User: The target is a type II toxin-antitoxin system RelE/ParE family toxin from Sphingobacteriaceae. Its site combines a strand, greasy helical surfaces and scattered charges. How can a 63-residue minibinder satisfy all three?

Target sequence: MITYKTVLYLKAQRELSKSYEWYEKQKSGLGEKFINQVKLDFQVIAKNPKHYPNKASKYREFVMKNYPYLIIYEIDEVNNEILIASIFHEKRNPKLK

Starting binder: MKKKKFKSEEERELFQIRFFRKIFPDYGGIVVDSPEERRKLRENDKEFQKKYPDLPPVKFKGD

Expert: The starting design lays its first helix against the target's helices, with binder F20 and the following loop's F24 on target L16 and I35. That loop then hydrogen-bonds to the target's strand, backbone to backbone. Structures and outcomes here are computed rather than measured, with each effect on binding judged from a predicted interface.

User: Binder E13, in the first helix, salt-bridges target R14, and loop residue G28 bonds to target T6's backbone. Does E13D+G28L tighten or loosen the modelled complex?

Expert: It loosens it, so the starting design remains the current lead. D13 keeps the bridge and L28 reaches target K5, but binder D26 loses its backbone bond to target T6. The leucine may disturb the loop, though either substitution could be responsible.

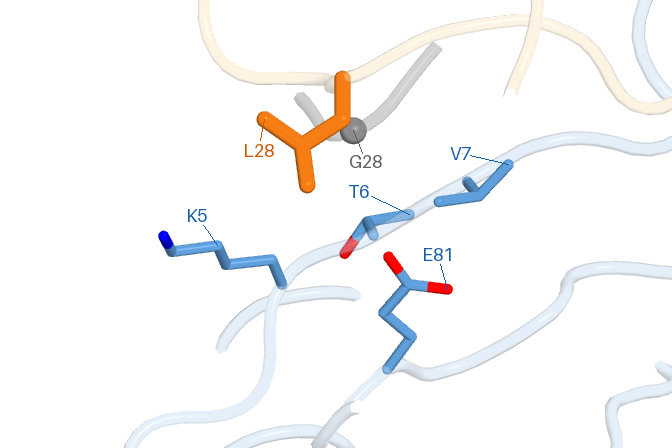
G28L beside target K5, T6, V7 and E81, with the old side chain gray, the new one orange and target residues blue. These views use one predicted model apiece and draw its polar contacts as dashes; some don't hold up in repeat predictions, and the text doesn't count them.

User: In that loop, Y27 grazes target T6 and L8, while G29 bonds to L8's backbone. Does Y27Q+G29F strengthen the hold?

Expert: No, predicted binding is far weaker. No reliable bound arrangement emerges, so crowding by the phenylalanine is only a guess.

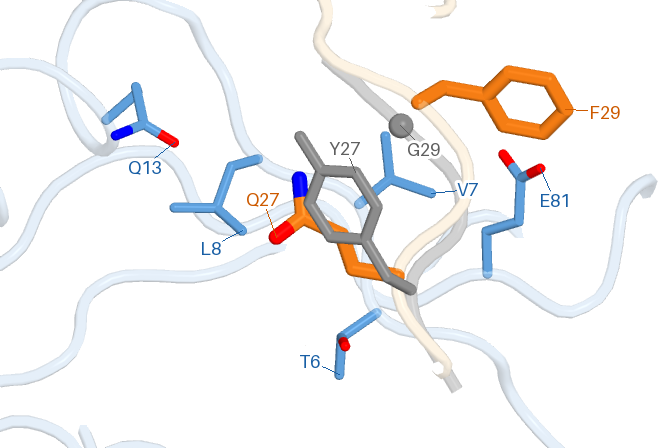
Y27Q+G29F with target T6, V7, L8 and Q13.

User: E37, in the binder's second helix, also salt-bridges target R14. What is expected of E37L?

Expert: Binding is likely to be severely impaired. The binder's placement becomes uncertain. Leucine cannot pair with arginine's charge, and since this substitution comes alone, the bridge seems important.

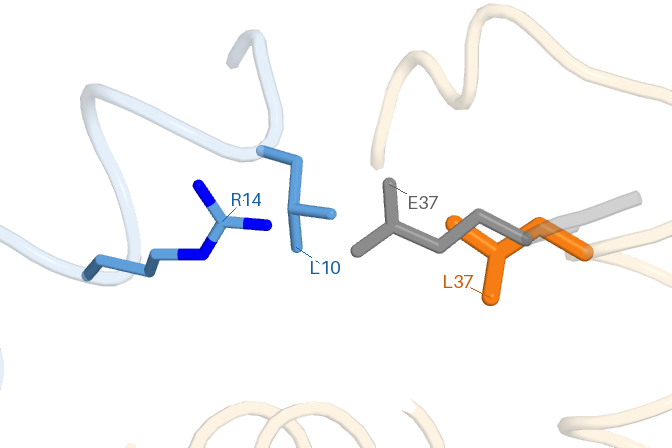
E37L with target L10 and R14.

User: First-helix I23 rests on target I35. K61, in the tail, touches target V7 and salt-bridges E81. Is I23Y+K61R better, worse or equivalent?

Expert: Worse, by prediction. Y23 adds target Y20 and E32, and R61 bridges both target D76 and E81. However, binder E13 loses its bridge to target R14, and binder Q16 and I17 lose contacts too. The local gains may come at the first helix's expense.

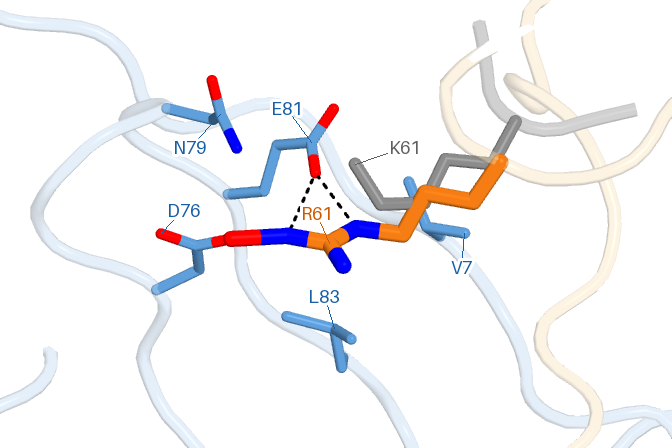
K61R with target V7, D76, E81 and L83.

User: Does G29D alone, at the glycine bonded to target L8, compromise binding?

Expert: Yes, in the model. D29 forms a salt bridge with target K5 but gives up the L8 bond, and binder D26 lets go of target T6. The new charge pair apparently cannot repay the lost strand pairing.

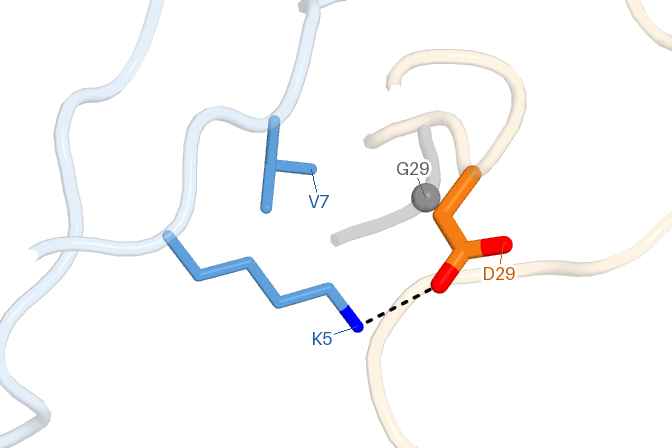
G29D with target K5 and V7.

User: First-helix Q16 hydrogen-bonds to target S17 and E21. Loop residue V31 lies on target Y9 and bonds to the backbone of L8 and L10. Does Q16F+V31M tighten or loosen things?

Expert: It tightens the computed complex, and this mutant becomes the current lead. F16 lies against target S17, Y20 and E21, while binder R12 now engages S17 and E21 as well. M31 keeps valine's contacts. The ring plausibly covers this helical surface better, but neither substitution is tested alone.

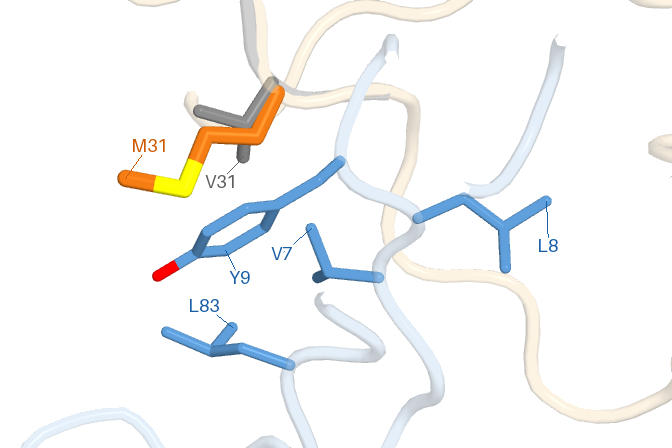
V31M with target V7, L8, Y9 and L83.

User: Loop residue D26 bonds to target T6's backbone, and E37 pairs with target R14. Does D26P+E37R strengthen binding?

Expert: No, it is predicted to be much weaker. The model finds no dependable fit. Proline restricts the backbone and lacks an amide hydrogen, while arginine would face another positive charge, so either could hurt.

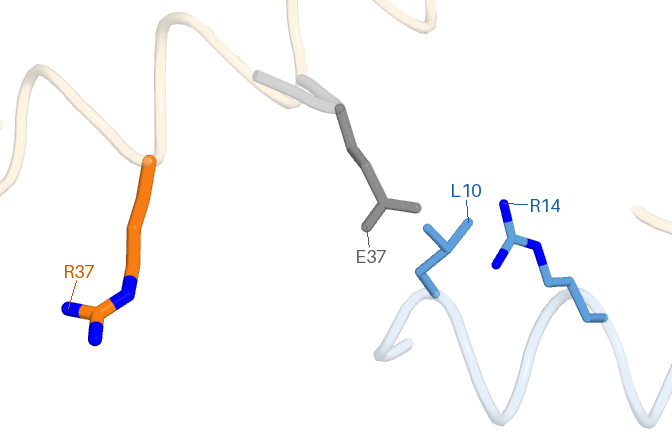
E37R, laid onto the earlier design's pose, with target L10 and R14.

User: I23 now touches target I35 and K39, and E37 still bridges R14. What is the outlook for I23A+E37R?

Expert: Likely far below the current lead. A23 hardly reaches its neighbours, and R37 abandons target R14, only brushing E81. Lost packing and the reversed charge probably both matter.

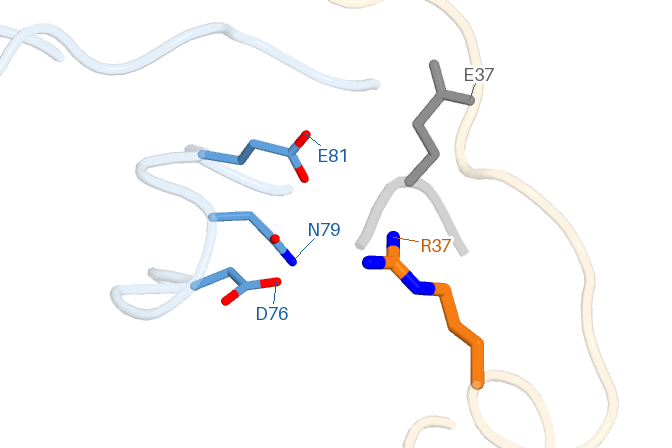
E37R near target D76, N79 and E81, with the old binder laid onto the new pose.

User: M31 sits on target Y9 and pairs with the strand, while nearby D33 has no lasting target contact. How does M31L+D33E rate?

Expert: As a better predicted binder, and it takes over as the current lead. L31 keeps its contacts and adds target V7, while E33 reaches target Y9. Leucine's branching and glutamate's extra length may both help cover the strand.

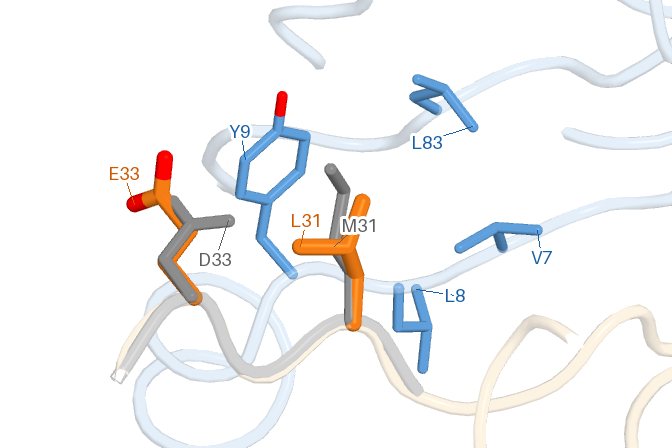
M31L+D33E with target V7, L8, Y9 and L83.

User: D26 holds target T6 through its backbone. Does D26N compromise binding?

Expert: It doesn't; predicted binding strengthens, and the substitution joins the current lead. N26 keeps the same bond, and binder K59 no longer sits close to the like-charged target K5. Less repulsion might help, but the contacts don't clearly explain the gain.

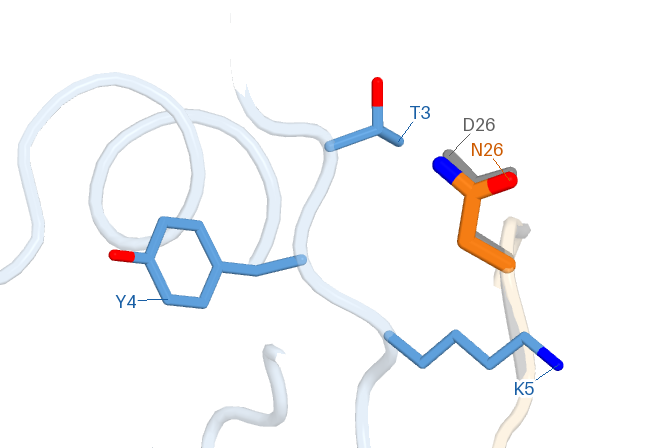
D26N with target T3, Y4 and K5.

User: E13 still pairs with target R14, and G28 with target T6. Is the complex tighter or looser with E13R+G28L?

Expert: Much looser in the model. R13 finds no stable partner, and binder R12 loses target S17 and E21, although L28 touches target K5, V7 and E81. Placing a positive charge by R14 is a plausible cause, but the leucine may contribute.

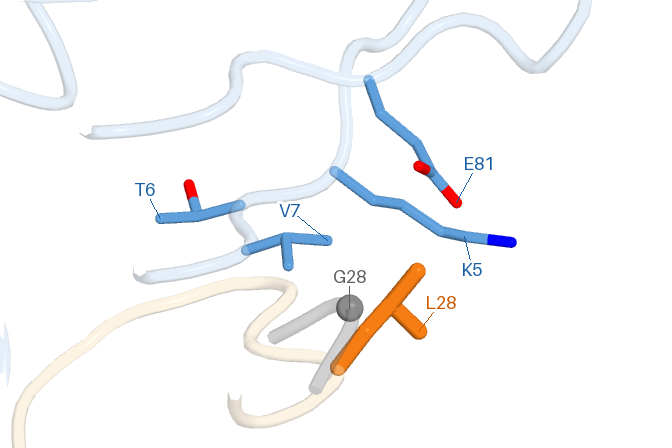
G28L with target K5, T6, V7 and E81.

User: Does G29V+E37V, replacing the partners of target L8 and R14 respectively, strengthen the hold?

Expert: No, the computed hold is far weaker. V37 loses the bridge and V29 only skims the strand. Binder G28 and I30 bond to target L8 instead, suggesting that the loop shifts to accommodate valine.

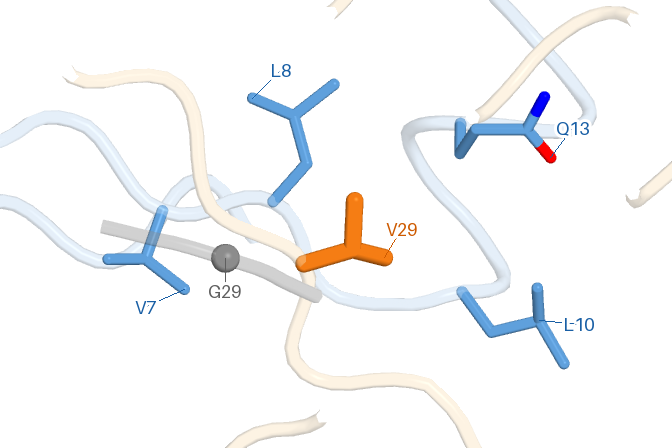
G29V with target V7, L8, L10 and Q13.

User: F24 nestles among target L8, L16, I35, V38, K39 and F42, and G28 bonds to target T6. What should I expect from F24W+G28A?

Expert: Binding is likely to suffer badly. W24 touches the same residues and A28 keeps its bond, but binder P25 loses target K39 and Q43. The larger ring may displace its neighbour, or position 28 may need glycine; the two can't be separated here.

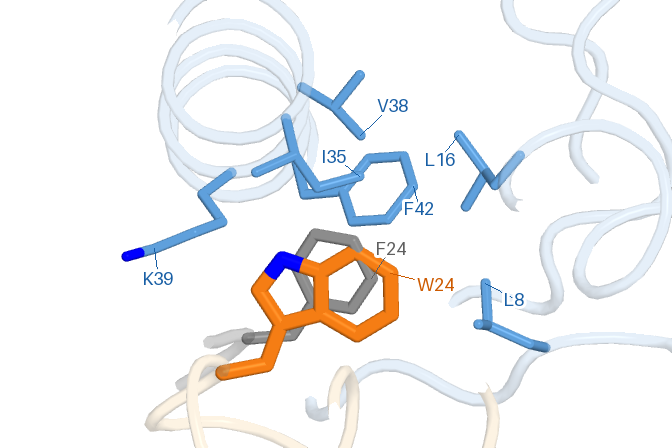
F24W with target L8, L16, I35, V38, K39 and F42.

User: First-helix F20 lies on target Q13, L16, S17 and I35, beside F24 in its pocket. Is F20P+F24A better, worse or equivalent?

Expert: Far worse, as predicted, with no trustworthy docked structure. Removing both rings presumably empties the hydrophobic centre of the interface, and proline may also break the helix.

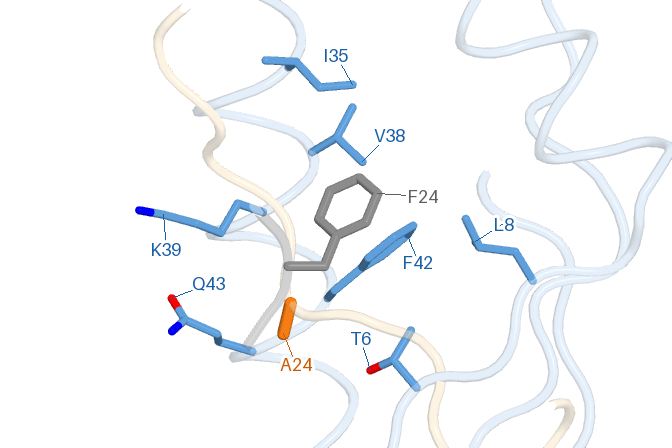
F24A, laid onto the earlier design's pose, with target L8, I35, V38, K39 and F42.

User: N26 and G29 bond to the backbone of target T6 and L8, respectively. Does N26M+G29E compromise binding?

Expert: Yes, heavily, according to the model. M26 loses its bond. E29 keeps its own but lies near the negative target E81, and binder F24 loses touch with target L8. Weaker pairing and repulsion are both plausible causes.

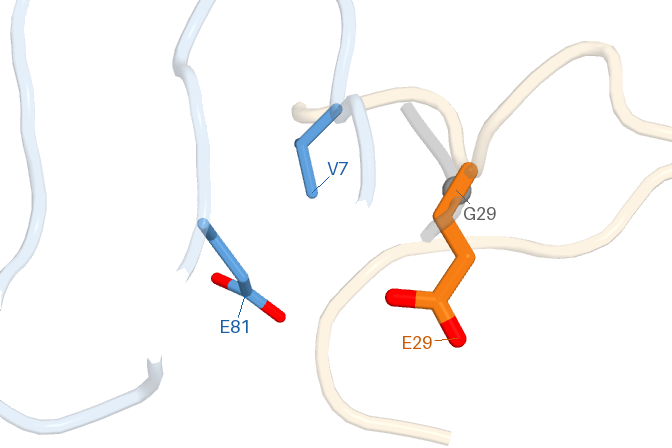
G29E with target V7 and E81.

User: Loop residue I30 leans on target L10 and Q13. Does I30N tighten or loosen the complex?

Expert: It loosens the predicted complex. N30 makes only glancing contact, while binder L31 slips off target V7 and binder E33 off target Y9. The greasy isoleucine probably helps seat this stretch of loop.

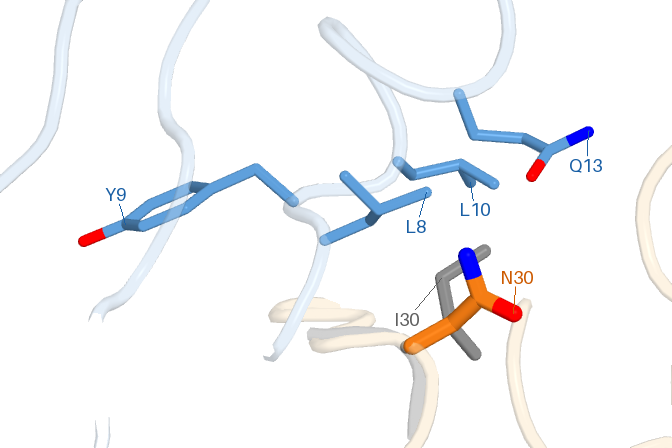
I30N with target L8, Y9, L10 and Q13.

User: Which design comes out best overall?

Expert: The one carrying Q16F+D26N+V31L+D33E. It is predicted to bind far better than the starting design, with a confidently modelled interface.

Final binder: MKKKKFKSEEERELFFIRFFRKIFPNYGGILVESPEERRKLRENDKEFQKKYPDLPPVKFKGD

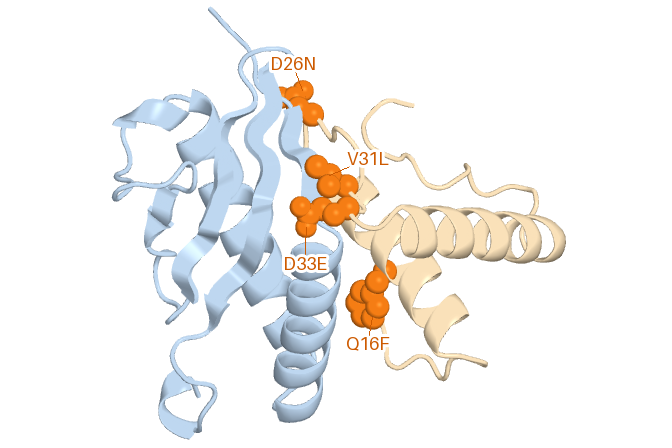
The whole final complex, with the target pale blue, the binder pale orange and side chains that differ from the start as orange spheres.

User: So what does this target want from a binder?

Expert: The predictions favor phenylalanines at binder positions 20 and 24, filling the greasy patch around target L16 and I35, with I23 alongside and F16 against target Y20. Along the target's strand, they favor backbone pairing through binder 26, 28, 29 and 31, with neutral asparagine at 26, glycine at 28 and 29, and aliphatic side chains at 30 and 31. Binder E33 extends the contact with target Y9. They also favor glutamates at binder 13 and 37 facing target R14, while binder R12 meets target E21 and binder K61 meets target D76 and E81.

They argue against removing or reversing the charges facing R14, giving either glycine a side chain, resizing the ring at 24, or making 30 polar. Only E37L, G29D, I30N and D26N isolate a single position, so the other preferences are less certain. Extra contacts alone are no guarantee: several mutants gain them locally, lose others elsewhere and are predicted to bind worse.